Biochemist: How does the starting design, a 76-residue minibinder, sit on the NinB protein?

Target: MQKAVFPIQSHADITKAISFMHTNYMRALEENKPLVVRIDQKQETLSSAQRRLYWLWMTEYGKQRGLDKEEASAFFKYKYLSIIYNRDNVGEYPETFRVMRELKESGSSGYEPLRQFVSNRMSITEATTKQMAEYLNDIEVWCLKDGVKLTCPDDLKYVME

Starting design: SNQEIRLSFKLIAEGIKKIIKYQKEGGSTKLSEDDIKAIVKILRESDNFKDLKRNGYAKEAEKLLEEITELLKSFQ

Structural biologist: Binder helix 1 lies along the target's G91 to V99 and P113 to R121, while helix 2 covers target E102, L103 and the S108 loop. Every structure and binding change here comes from a prediction model, not from measurement.

Biochemist: Does E14Q with I42G reduce binding?

Structural biologist: Yes, the predicted drop is large. In helix 1, E14 loses its salt bridge to target R121. In helix 2, glycine gives up I42's packing on target E102 and L103. The binder shifts, and either loss could be responsible.

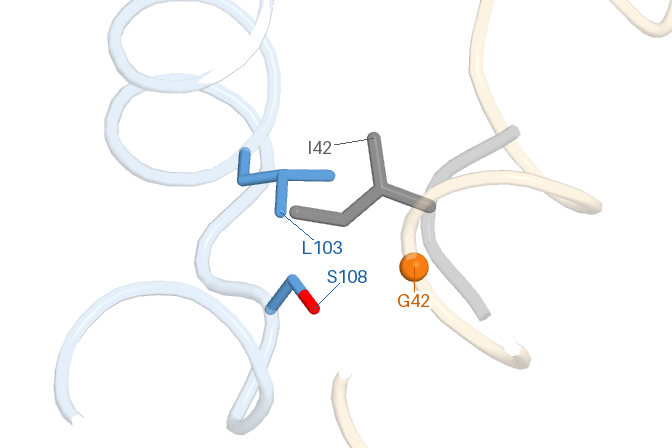
I42G near target L103 and S108, old binder overlaid on the new pose, with old side chains gray, new ones orange and target residues blue. These views use one predicted model apiece and draw its polar contacts as dashes; the text counts only contacts that most of the models share.

Biochemist: How does L31T, D35N and I39N rank against the working design, still our starting sequence?

Structural biologist: The working design is predicted to bind far more strongly. The mutant has no reliable placement. Loop residue L31 and helix 2's D35 normally hold the target's S108 to G110 loop, and I39 meets target L103, so that whole patch may be disrupted.

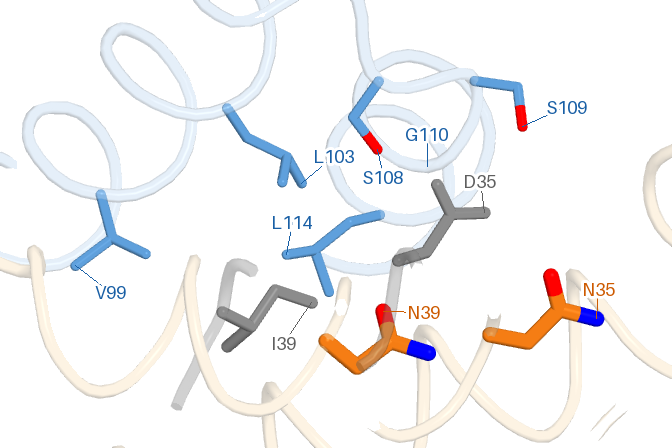
D35N and I39N overlaid on the earlier pose, near target L103 and S108 to G110.

Biochemist: Does L11Y, K30V and N48H gain or lose affinity?

Structural biologist: It loses much of its predicted affinity. The binder moves, and none of the three keeps a stable contact. L11's pocket around target F117 and V118 may not accept tyrosine, though N48's hydrogen bond to target E95 also goes.

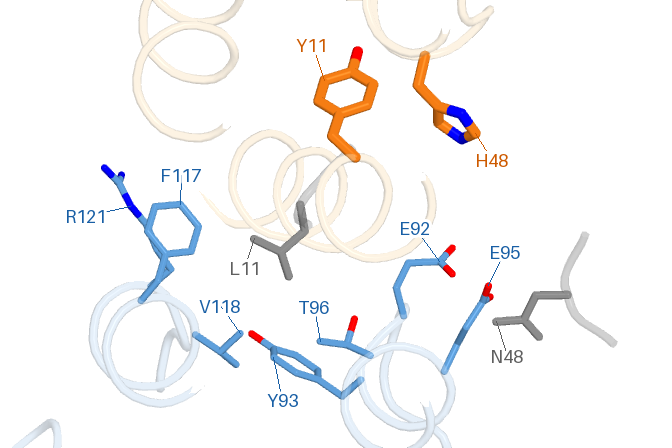
L11Y and N48H with target E95, F117, V118 and R121.

Biochemist: Is E4N positive, negative or null?

Structural biologist: Positive, the prediction says, and we keep it. Early in helix 1, E4 merely rests on target G91. Asparagine hydrogen-bonds to that backbone and packs against target E92, where a neutral amide probably suits better than another acid.

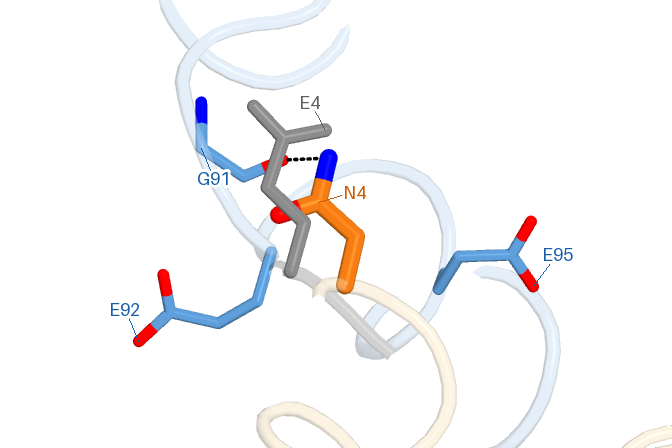
E4N with target G91, E92 and E95.

Biochemist: Is the I36W and D51E mutant stronger or weaker?

Structural biologist: Stronger in the model, so both carry forward. Neither position, in helices 2 and 3, holds the target before or after. Binder I16 gains target L114 while L11 loses target Y93, suggesting an indirect adjustment.

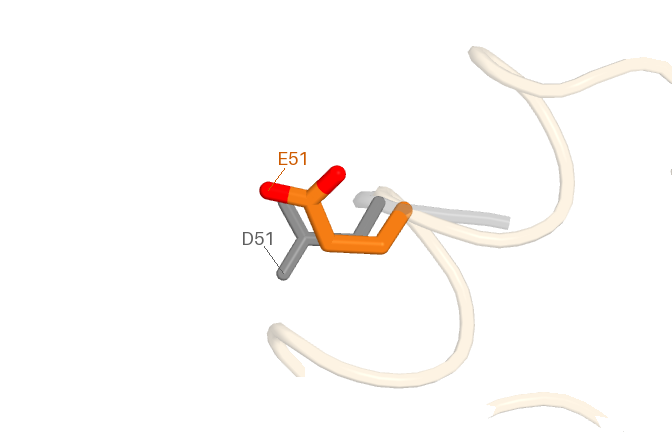
D51E, with no target residue close enough to draw.

Biochemist: Does I5K with L11F reduce binding?

Structural biologist: Yes, predicted binding falls. K5 adds a salt bridge to target E95 and F11 reaches target T96, but binder E14 and K18 leave target F117, and the bridge to target R121 breaks. The larger ring may displace them.

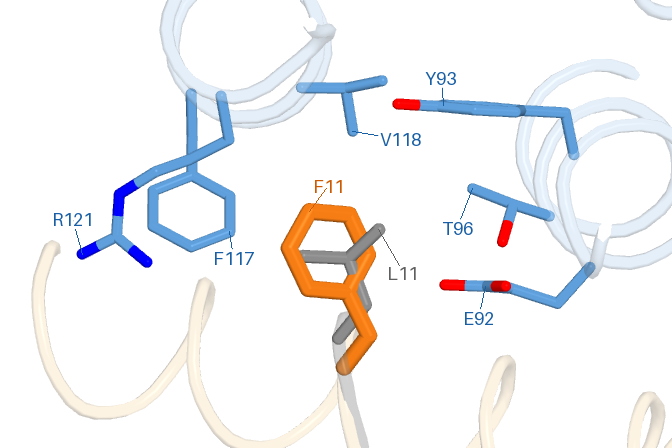
L11F with target T96, F117, V118 and R121.

Biochemist: Where does S8G rank?

Structural biologist: The two look equivalent in the model, so serine stays. Glycine only grazes target E95 and T96, which S8 packs against, but binder L11 picks up T96, perhaps compensating.

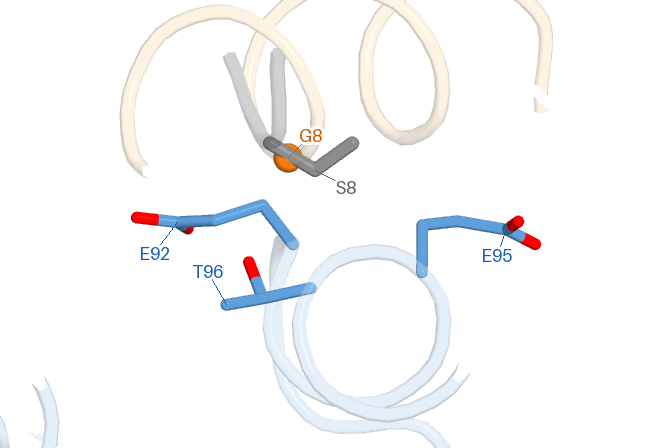
S8G with target E92, E95 and T96.

Biochemist: Does L7Y with S46P gain or lose affinity?

Structural biologist: It loses heavily in the prediction, with no dependable docking. L7 rests on target E92, while loop residue S46 just brushes target E102. Tyrosine might crowd the interface, or proline might distort the loop.

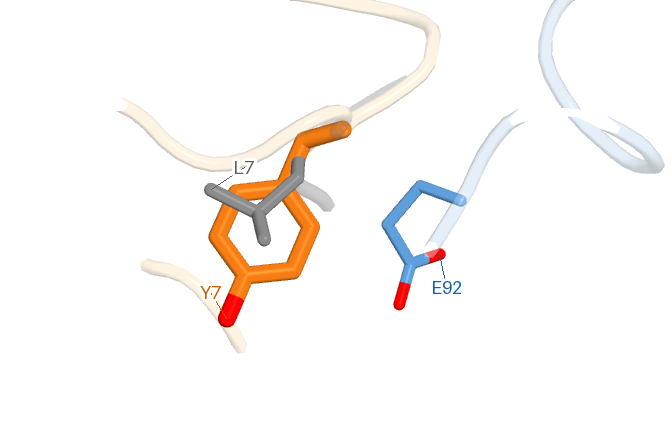
L7Y with target E92.

Biochemist: How do you rate I5K, I12V and N48V?

Structural biologist: Positive, most likely, by the prediction, and this becomes the working design. K5 still packs on target E95. The smaller V12 keeps target V99 and L114 but releases T96 and M100. V48, in helix 3, adds target R98 to its V99 contact, and binder E51 now bridges to R98. The helices may seat better, but no substitution can take sole credit.

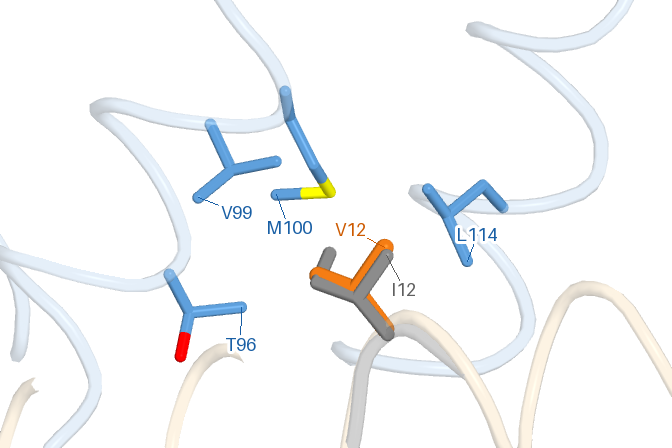
I12V with target T96, V99, M100 and L114.

Biochemist: Is K5I with G15V stronger or weaker?

Structural biologist: Neither, it is predicted about on par, and we don't adopt it. The pose changes, though: position 5 leaves target E95 for S123 and E126. G15 skims target L114 and F117, where valine may not fit, and V15 makes no lasting contact.

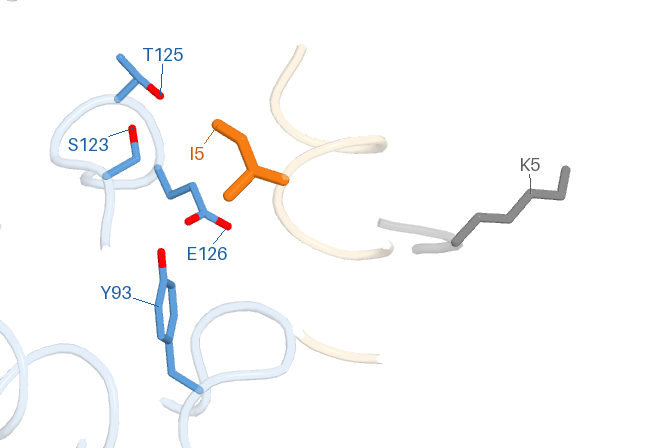
K5I near target S123 and E126, old binder overlaid on the new pose.

Biochemist: Does F9I reduce binding?

Structural biologist: No, predicted binding holds, and F9 stays. Either side chain only brushes target V99, so this helix 1 position seems peripheral.

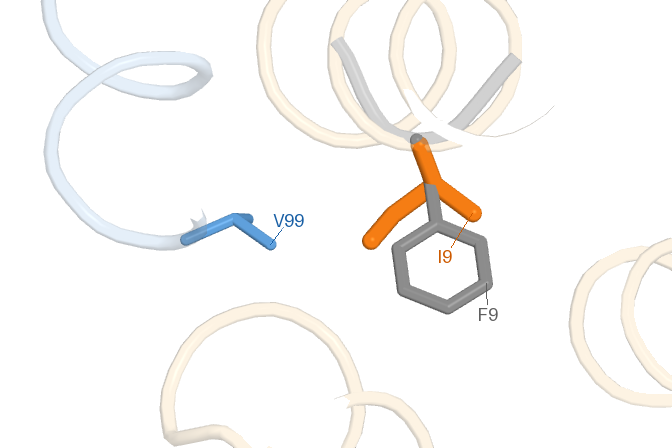
F9I with target V99.

Biochemist: How does N4Y, E14R and I39L compare?

Structural biologist: The working design is expected to bind more strongly. The binder repositions, losing N4's hydrogen bond to target G91 and I39's packing on target L103. Arginine at 14 also replaces attraction to target R121 with likely repulsion.

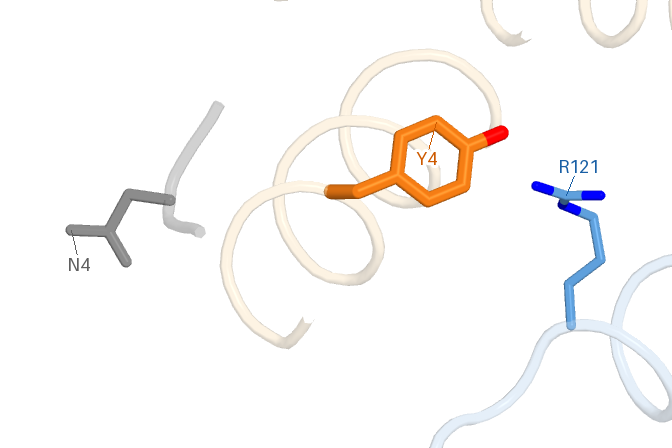
N4Y near target R121, old binder overlaid on the new pose.

Biochemist: Does K5Y, K18L and I39V gain or lose affinity?

Structural biologist: It loses a great deal, as modelled. In a changed pose, Y5 sits on target R121 and S123 instead of E95. Positions 18 and 39 leave target F117 and L103, perhaps because shorter side chains reach them poorly.

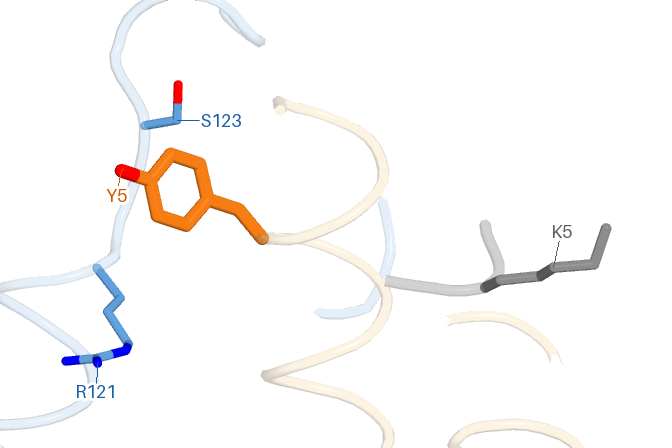
K5Y near target R121 and S123, old binder overlaid on the new pose.

Biochemist: How do you rate L7I?

Structural biologist: Negative, according to the model. Both isomers pack on target E92, and binder S8 even gains hydrogen bonds to target E92 and T96, so the contacts don't explain it. Isoleucine's branching near the backbone may suit the helix less.

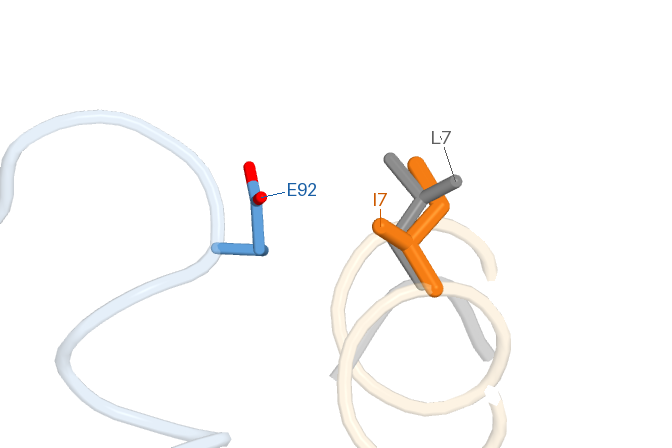
L7I with target E92.

Biochemist: Is E51Y stronger or weaker?

Structural biologist: Much weaker in the prediction, with no trustworthy pose. Tyrosine cannot keep E51's salt bridge to target R98. Earlier designs docked without that bridge, so the ring's bulk may matter too.

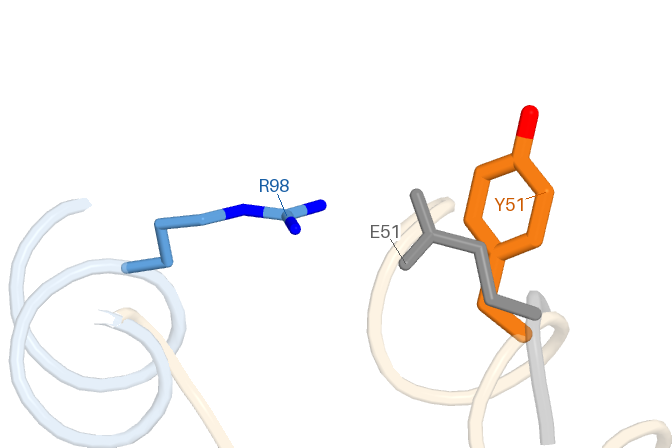
E51Y overlaid on the earlier pose, near target R98.

Biochemist: Does S8Y, I19Y and L43W reduce binding?

Structural biologist: Yes, sharply, the model says. The binder relocates: position 8 leaves target E95 and T96, position 19 trades target P113 and L114 for L103, and position 43 loses its light touch on target V99. Together, the aromatics probably overfill the interface.

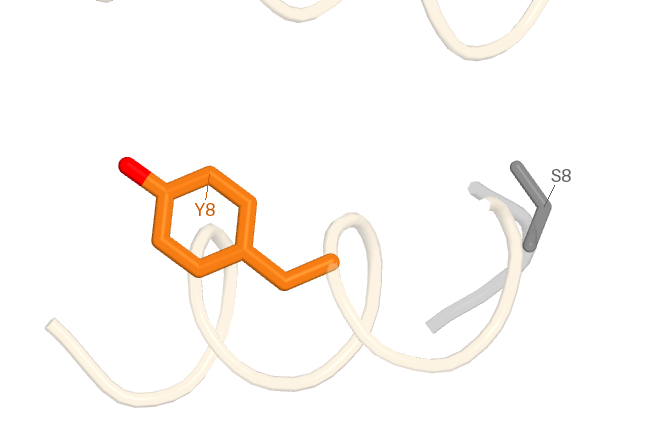
S8Y, old binder overlaid on the new pose, with no target residue close enough to draw.

Biochemist: Where does L11F with I42S rank?

Structural biologist: Far below the working design in predicted binding. F11 again adds target T96, and again binder E14 loses target F117 and R121. Small, polar S42 also gives up isoleucine's packing on target E102, L103 and S106, which may compound the damage.

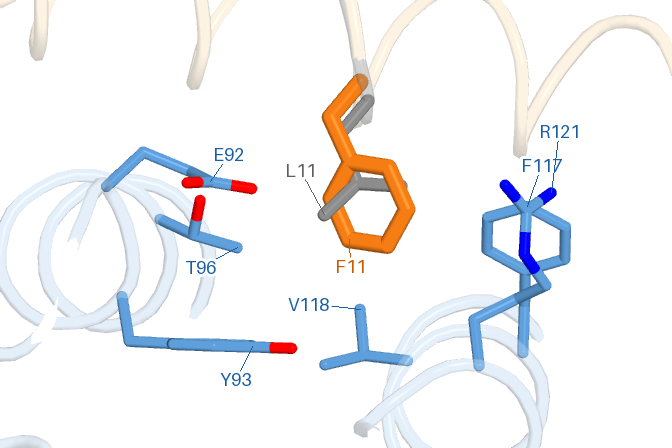
L11F with target T96, F117, V118 and R121.

Biochemist: Does K5N with V12F gain or lose affinity?

Structural biologist: The computed loss is large. The binder shifts, N5 leaves target E95, and F12 abandons target V99 for F117 and V118 while keeping L114. A site that accepts valine and isoleucine may be too tight for a ring.

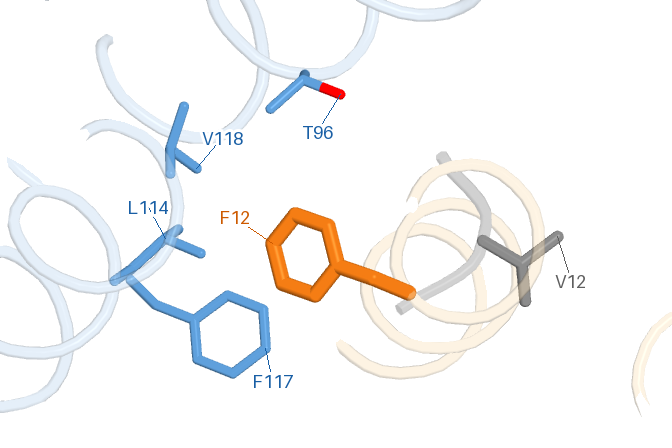
V12F near target L114, F117 and V118, old binder overlaid on the new pose.

Biochemist: Which design is best overall?

Structural biologist: The one carrying E4N, I5K, I12V, I36W, N48V and D51E. Its interface is modelled with confidence, and it is predicted to bind far better than the start.

Final design: SNQNKRLSFKLVAEGIKKIIKYQKEGGSTKLSEDDWKAIVKILRESDVFKELKRNGYAKEAEKLLEEITELLKSFQ

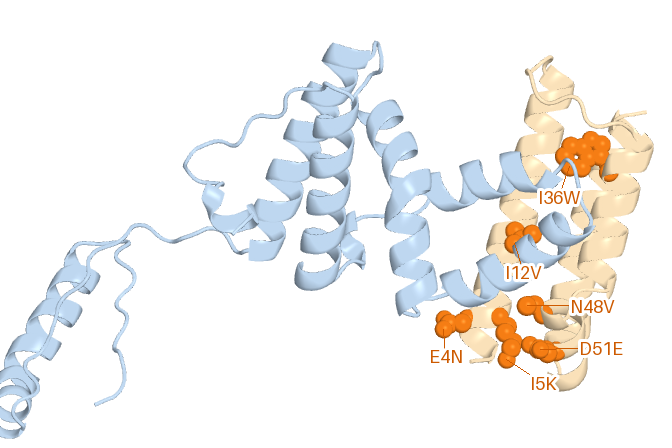
The final complex, target pale blue and binder pale orange, with side chains that differ from the start as orange spheres.

Biochemist: What does this target want from a binder?

Structural biologist: The predictions favor a core of aliphatic side chains: binder L11 on target F117 and V118, V12 and V48 on target V99, I16 and I19 on target L114, and I39 and I42 on target L103. Around it, they favor N4 at target G91's backbone, L7 on target E92, K18 on target F117, and acids at 14 and 51 facing target R121 and R98. Binder positions 8 and 9 tolerate glycine and isoleucine respectively.

They disfavor isoleucine at binder position 7 and tyrosine at 51. They also argue against aromatics at 11 or 12, small residues at 42 and losing the acid at 14, though that evidence comes only from combined substitutions.